# Editing a nanobody against a Bacillota CoA-binding protein

The target is a CoA-binding protein from Bacillota: MNKDLFLALNHWAVVGDVLNPEKFAYKIVQKLLRKGYEVSRVHPRGGDGVYVSLKDLPKQPDVLCLVINPKTGLEYVTEAAGLGVTHAWLQPGADAEEVVKHCQGLGMQVVQSCVLVELGLREKAEESRE

The starting nanobody, numbered sequentially and not by an antibody scheme, is: QVQLVESGGGLVQAGGSLRLSCAASGRTDNIYAYGWFRQAPGKEREFVAVVLRSSGDTDYAHSVKGRFTISRDNAKNTVYLQMNSLKPEDTAVYYCAVRDKNRRGIFKTYWGQGTQVTVSS

In silico complex, binder last:
Amino acid sequence: MNKDLFLALNHWAVVGDVLNPEKFAYKIVQKLLRKGYEVSRVHPRGGDGVYVSLKDLPKQPDVLCLVINPKTGLEYVTEAAGLGVTHAWLQPGADAEEVVKHCQGLGMQVVQSCVLVELGLREKAEESRE
Amino acid sequence: QVQLVESGGGLVQAGGSLRLSCAASGRTDNIYAYGWFRQAPGKEREFVAVVLRSSGDTDYAHSVKGRFTISRDNAKNTVYLQMNSLKPEDTAVYYCAVRDKNRRGIFKTYWGQGTQVTVSS
């Protein structure tokens, strides 16, 4: 799947432990914000500034970014597809085969990669060409 | 600073076609991608289509795939949305979007004012 098509989309919903600075979900949110993306924080238990459900977001996300266990991820994929979300980015650990197949069965485009790695590689490539 | 001028909206009967255009002007040398979004009454703005400026690669919302075609003309800094087999469910304000990316990979999005598309049954 073309990762650059995903990275061209503005609003990302990041599902995971988004308030813990030691977790990848937190780091992904911070990197996306620093790179100019609009980010919504999502977790099943909620939290300060953290939504439980995608339907409660003030704007529909363009990309569902999963940084959470596959069982919970399946539930968010189902909800996202029902809202018309068509792009799912599955981080390592969230990208179990059943989650990938569920996304694809619902007509969603899927990327299996690390957002931090992909943005970092593109940043390095720009610096090298200078 | 990118300015966007949209055109092509209007009223059309179900099964008909419309072609939307959006011309970008100003500082256009860093345009990374063009997009179309739409917002129906009482609903949130949703993704419709995206095209990468350089490669021409495209992607679509499931609800419009096979009926809508996004394209761009790099010489004119213009993006198009060809909408065929229109349905009443396609009724919305359609927004052009431009994703600008600087050398450090920081994105900025510019939005058009929107153009109304109304599909009567």
């Amino acid at each position: 799947m073309n990762k650059d098509l995903f990275l061209a989309l503005n609003h990302w919903a990041v599902v995971g432990d988004v308030l813990n600075p030691e977790k990848f979900a937190y780091k992904i949110v911070q990197k996306l914000l620093r790179k100019g993306y609009e980010v919504s924080r999502v977790h099943p238990r909620g939290g300060d500034g953290v939504y439980v459900s995608l339907k409660d977001l003030p704007k529909q996300p363009d990309v569902l970014c999963l940084v959470i266990n596959p069982k919970t991820g399946l539930e968010y994929v189902t909800e996202a597809a029902g809202l018309g979300v068509t792009h799912a980015w599955l981080q390592p650990g969230a990208d179990a085969e059943e989650v990938v197949k569920h996304c694809q069965g619902l007509g969603m485009q899927v990327v299996q990669s690390c957002v931090l790695v992909e943005l970092g590689l593109r940043e390095k490539a720009e610096e090298s060409r200078e | 600073q990118v300015q966007l001028v949209e055109s092509g909206g209007g009223l059309v009967q179900a099964g008909g076609s419309l072609r939307l255009s959006c011309a970008a002007s100003g500082r256009t040398d860093n345009i990374y991608a063009y997009g179309w979004f739409r917002q129906a009454p009482g609903k949130e703005r949703e993704f419709v289509a995206v095209v990468l400026r350089s490669s021409g690669d495209t992607d679509y919302a499931h609800s419009v795939k096979g009926r809508f075609t996004i394209s761009r003309d790099n010489a004119k800094n213009t993006v198009y949305l060809q909408m065929n087999s229109l349905k009443p469910e396609d009724t919305a304000v359609y927004y052009c979007a431009v994703r600008d990316k600087n050398r450090r990979g920081i994105f900025k999005t510019y939005w058009g004012q929107g153009t109304q598309v109304t599909v009567s049954s």

All structures and outcomes described here come from computation, and none has been measured at the bench.

Round 1. D59M likely makes a far poorer binder than the parent sequence, here the starting design. Asp59 in CDR2 lies against target Leu5 and hydrogen bonds to target His87. With methionine, the nanobody cannot be placed reliably on the target. The carboxylate's bond to histidine may be something a hydrophobic side chain cannot replace.

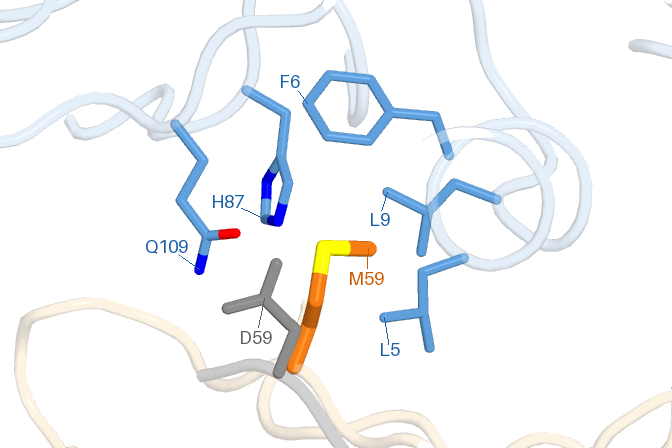
D59M with the old side chain in gray, the new one in orange, and target residues including Leu5 and His87 in blue. Only one of the repeated predictions is pictured each time, with dashes for its possible hydrogen bonds; the discussion ignores those that don't recur across predictions.

Round 2. For D57H, predicted affinity falls far below that of the parent sequence. Asp57, also in CDR2, hydrogen bonds to target Asn2 and touches target Leu5. The histidine variant gives no dependable complex, perhaps because a bulkier, mostly neutral ring is a poor substitute for a compact acceptor.

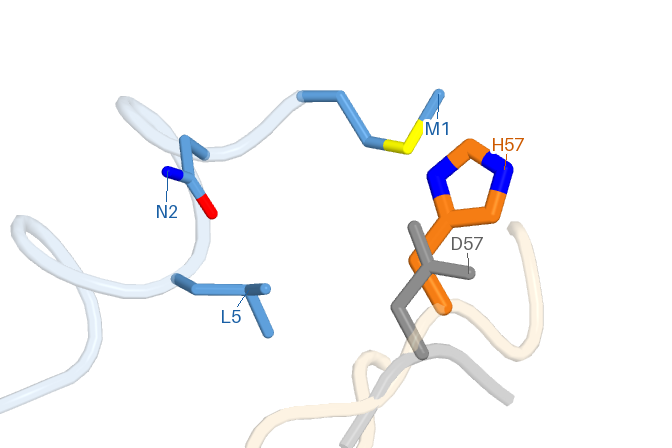
D57H beside target Met1, Asn2 and Leu5.

Round 3. It seems that R99E is strongly unfavorable to predicted binding. Arg99 in CDR3 rests against target Ala8 and Asn10, hydrogen bonding to Asn10 and to the Ala8 backbone. Glutamate is shorter and cannot donate such bonds, which plausibly explains why no clear binding mode emerges. The starting design remains the parent sequence.

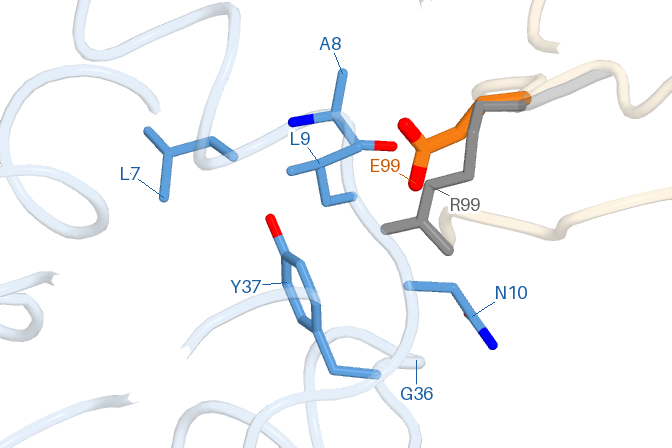
R99E laid onto the earlier design's pose, near target Ala8, Asn10 and Tyr37.

Round 4. T58A likely gives a far better binder and is carried forward. Threonine at this CDR2 position only grazes target Leu5, as does alanine, so the contacts do not explain the gain. Removing a branched side chain between binder Asp57 and Asp59 might let that segment settle, but this is conjecture.

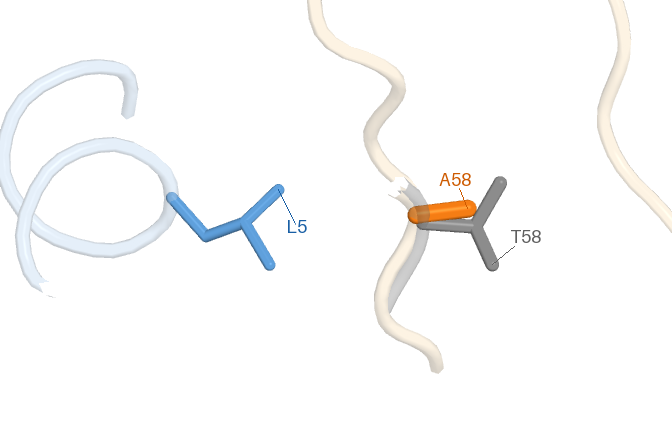
T58A beside target Leu5.

Round 5. With R99G+F107S, expected affinity is greatly diminished. In the parent sequence, Phe107 of CDR3 leans on target Tyr37 and makes a main-chain hydrogen bond with the backbone of target Lys35. The edits remove both that ring and the arginine side chain that holds target Ala8 and Asn10, and the docking becomes uncertain. Their shares of the loss cannot be separated.

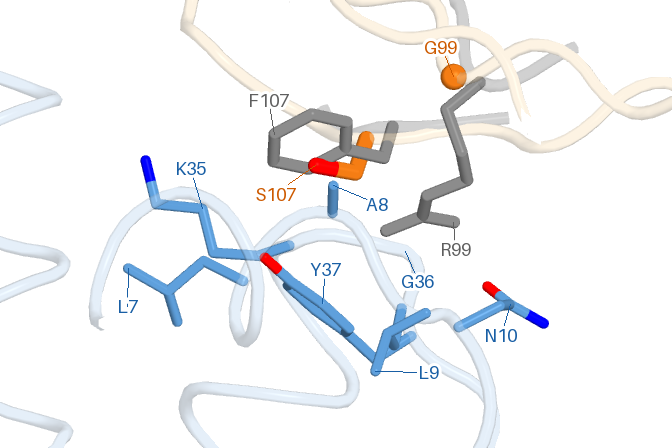
R99G+F107S with target Ala8, Asn10, Lys35 and Tyr37.

Round 6. K101R+I106E appears unfavorable to modelled binding. In CDR3, Arg101 keeps the packing and salt bridge that lysine makes with target Glu126, but comes near the like charge of target Arg122. Binder Ile106 lies against target Lys35, whereas glutamate only skims it and target Arg34. This round alone cannot say which edit is responsible.

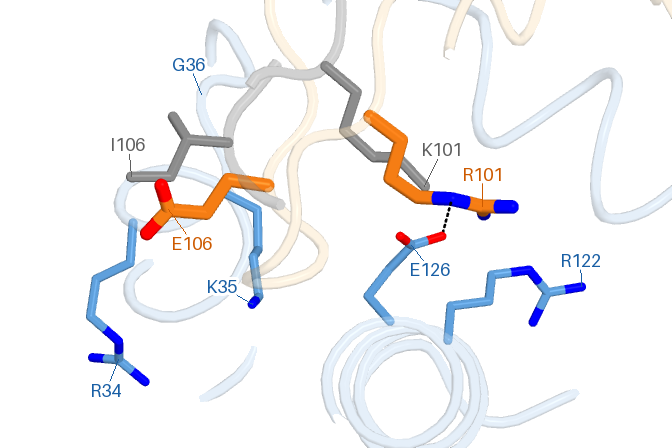
K101R+I106E with target Arg34, Lys35, Arg122 and Glu126.

Round 7. I106A likely yields a poorer binder than the parent sequence. Alanine still touches target Lys35, while binder Tyr32 gains a hydrogen bond to the target Asp4 backbone and binder His62 meets target Gly107. These additions do not compensate. Isoleucine presumably covers more of the hydrocarbon stem of the lysine than a methyl group can.

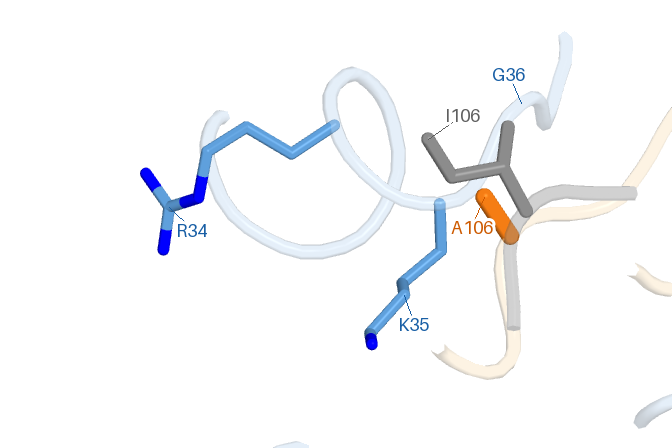
I106A beside target Arg34, Lys35 and Gly36.

Round 8. For I106E+F107L, computed affinity drops sharply. Binder Glu106 again makes only glancing contact with target Arg34 and Lys35. Binder Leu107 preserves the backbone bond to Lys35 and the contact with target Tyr37, but binder Lys101 loses its salt bridge to target Glu126. The edits may together shift CDR3, and neither can take the blame alone.

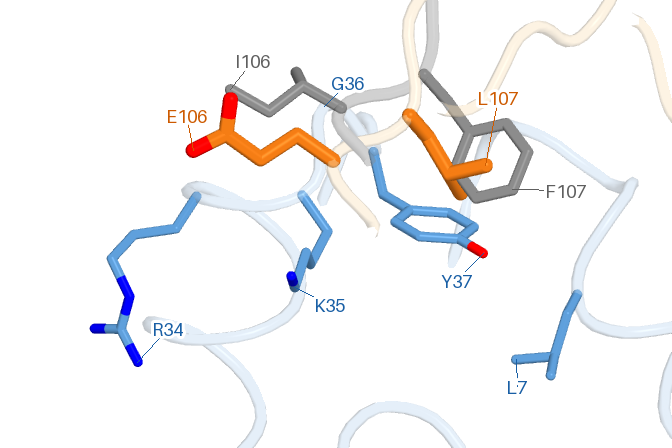
I106E+F107L with target Arg34, Lys35 and Tyr37.

Round 9. Placed in the parent sequence, R99W looks highly unfavorable to predicted binding. No trustworthy pose remains. Tryptophan offers bulk, but its rigid ring and lone donor probably cannot reproduce arginine's bonds to target Ala8 and Asn10. Together with the glutamate and glycine variants, this suggests a need for the guanidinium group itself.

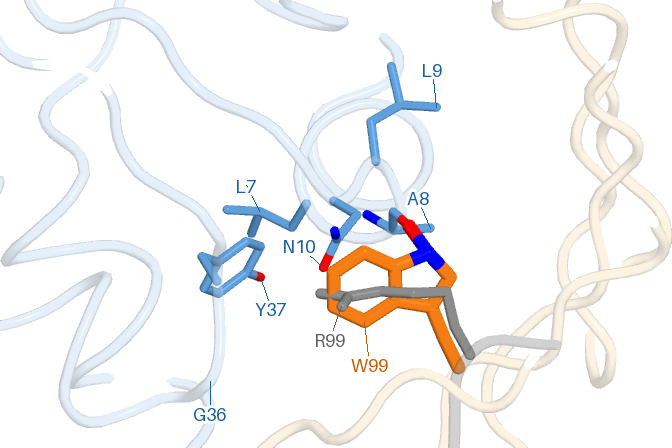
R99W near target Ala8, Asn10 and Tyr37.

Round 10. A58S likely leaves the binder on par with the parent sequence, and alanine stays. Serine likewise just brushes target Leu5. Binder Asp59 slips off Leu5 and binder Arg99 stops packing against target Ala8, at no evident cost. Since a hydroxyl is tolerated, threonine's drawback may be its size or branching.

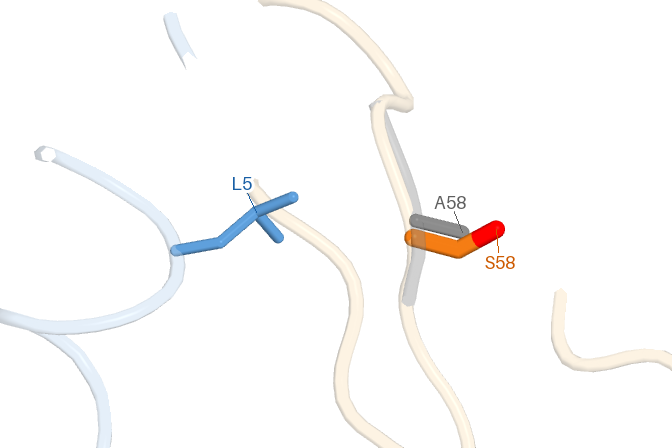
A58S beside target Leu5.

Round 11. With I106D, predicted affinity is much reduced. Aspartate forms a salt bridge with target Lys35 in place of isoleucine's packing. Pairing an acid with a lysine looks attractive, but surface ion pairs often fail to repay the cost of shedding water. The alanine, glutamate and aspartate variants all fit a preference for a sizeable nonpolar side chain here.

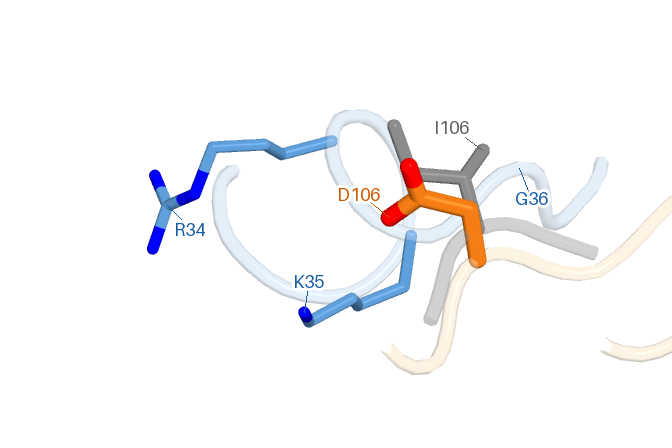
I106D beside target Arg34, Lys35 and Gly36.

Round 12. Y32F+F107Y seems favorable to modelled binding, and both edits enter the parent sequence. In CDR1, Phe32 trades tyrosine's hydrogen bond to target Asp4 for packing against that residue, and still covers target Ala8. Binder Tyr107 keeps the backbone bond to target Lys35 and the contact with target Tyr37. Both sites stay aromatic, which probably preserves their fit, though the gain cannot be assigned to either one.

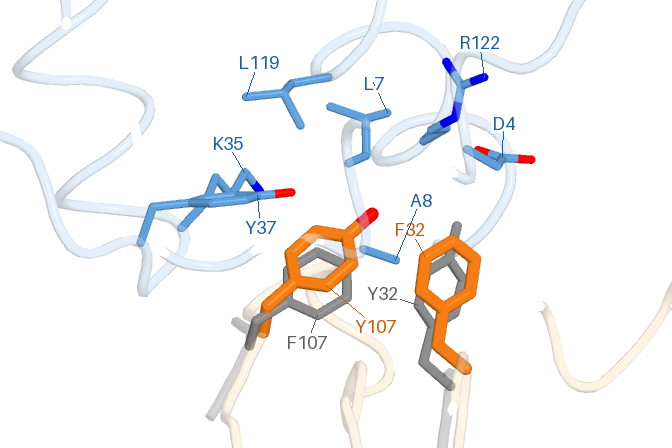
Y32F+F107Y with target Asp4, Ala8, Lys35, Tyr37 and Leu119.

Round 13. For R99E in this updated parent sequence, expected affinity is again far lower. Binder Arg99 now lies against target Tyr37 as well as bonding to target Ala8 and Asn10, and glutamate leaves the complex poorly defined. Gains elsewhere apparently do not make the arginine dispensable.

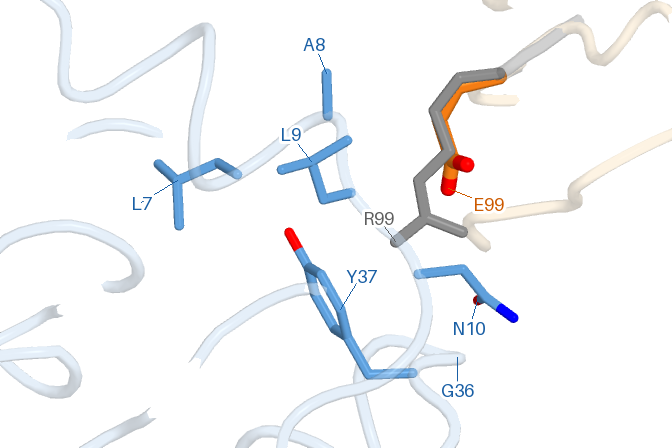
R99E superimposed on the earlier design's pose, with target Ala8, Asn10 and Tyr37.

Round 14. L52I+D59V likely produces a much poorer binder. In CDR2, Leu52 sits on target Asp4 and Leu5, while Asp59 touches target Leu5, His87 and Gln109 and hydrogen bonds to the histidine. The variant has no reliable placement. A hydrophobic replacement for Asp59 echoes round 1, although the reshaped side chain at 52 could also contribute.

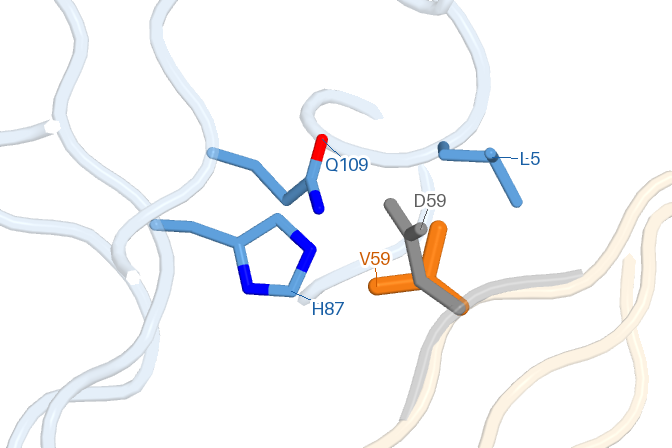
D59V laid onto the earlier design's pose, with target Leu5, His87 and Gln109.

Round 15. It appears that K101W is unfavorable to computed binding. Lysine both lies against target Glu126 and forms a salt bridge with it, and tryptophan retains only the packing. Positive charge therefore seems useful opposite this helix, and the edit is dropped.

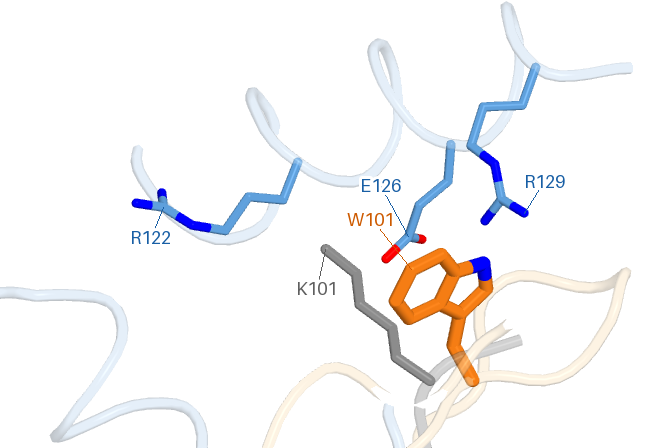
K101W with target Arg122, Glu126 and Arg129.

Round 16. With K101R, predicted affinity improves over the parent sequence, and the edit is kept. Arginine maintains the packing and salt bridge with target Glu126 and also rests on target Arg122 despite their like charges, as flat guanidinium groups can. Binder Arg103 gains hydrogen bonds to the backbones of target Arg129 and Glu130, and binder Tyr107 reaches target Leu119. This points to I106E as the liability in round 6, though the parent sequence has since changed.

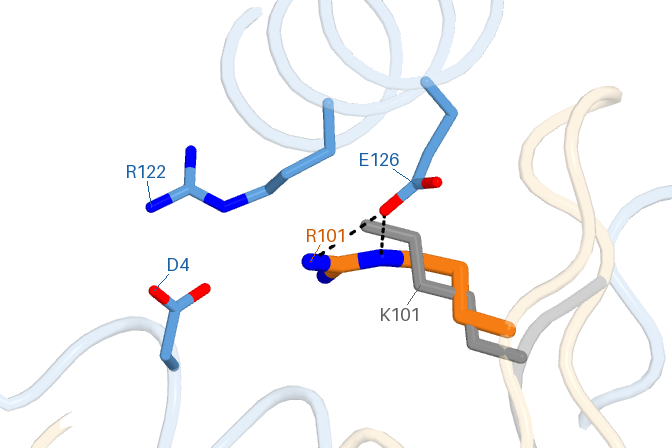
K101R with target Asp4, Arg122 and Glu126.

Round 17. R53K likely gives a binder level with the parent sequence and is not adopted. Neither side chain at this CDR2 position makes lasting contact with the target. Binder Arg103 exchanges its bond to the backbone of target Glu130 for a salt bridge with that residue, with no apparent net effect.

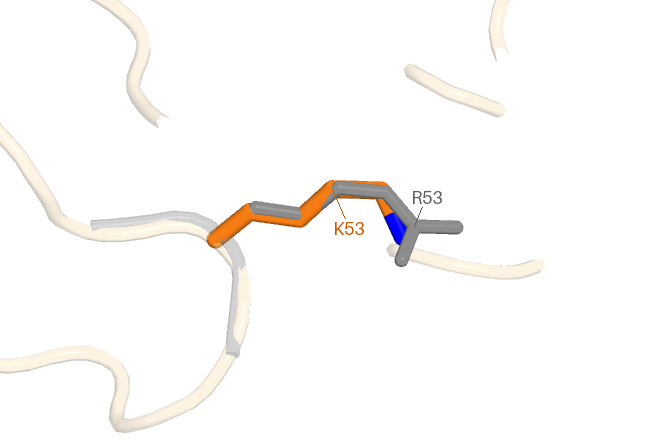
R53K, with no target residue near enough to be drawn.

Round 18. For R53K+K108R, modelled affinity is retained, and the parent sequence stands. Neither position engages the target consistently before or after, and both edits conserve charge, which may be why they matter little. Binder Asp59 loses contact with target Gln109 without a clear penalty.

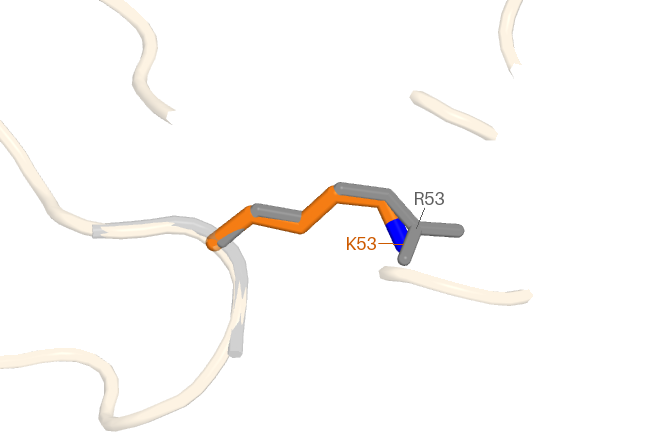
The R53K edit of this pair, with no target residue within drawing range.

The best design carries Y32F+T58A+K101R+F107Y and is predicted to bind far better than the start, with a confidently modelled interface: QVQLVESGGGLVQAGGSLRLSCAASGRTDNIFAYGWFRQAPGKEREFVAVVLRSSGDADYAHSVKGRFTISRDNAKNTVYLQMNSLKPEDTAVYYCAVRDRNRRGIYKTYWGQGTQVTVSS

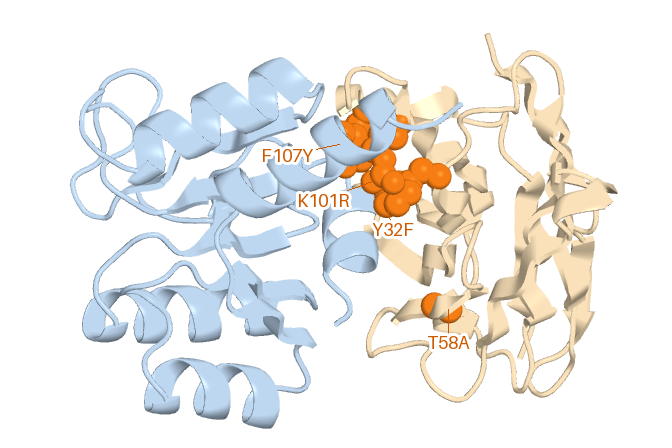
The whole final complex, with the target in pale blue, the binder in pale orange and the side chains that differ from the start as orange spheres.

The predictions favor a binder with two polar anchors: Arg99, bonding to target Asn10 and the Ala8 backbone, and Asp59, bonding to target His87. Around them, nonpolar Phe32, Phe47, Val50 and Leu52 of the binder cover target Asp4, Leu5, Ala8 and Leu9, although positions 47 and 50 are untested. Binder position 58 does best small and unbranched, as alanine or serine.

In CDR3, the models prefer a positive charge at 101, arginine over lysine, facing target Glu126. The best design also places an aromatic ring at 107 against target Tyr37 and Leu119. The backbones of binder residues 104 and 107 hold target Lys35, and binder Arg103 bonds to the target's C-terminal backbone. Binder Asp57 and Ile106 are worth keeping because the replacements tried fare worse, even though neither is among the final model's contacts.

The predictions argue against replacing binder Arg99, making 59 hydrophobic, removing the charge at 101, or putting an acid at 106 merely because a target lysine is near. Swaps between lysine and arginine at binder positions 53 and 108 are expected to change little.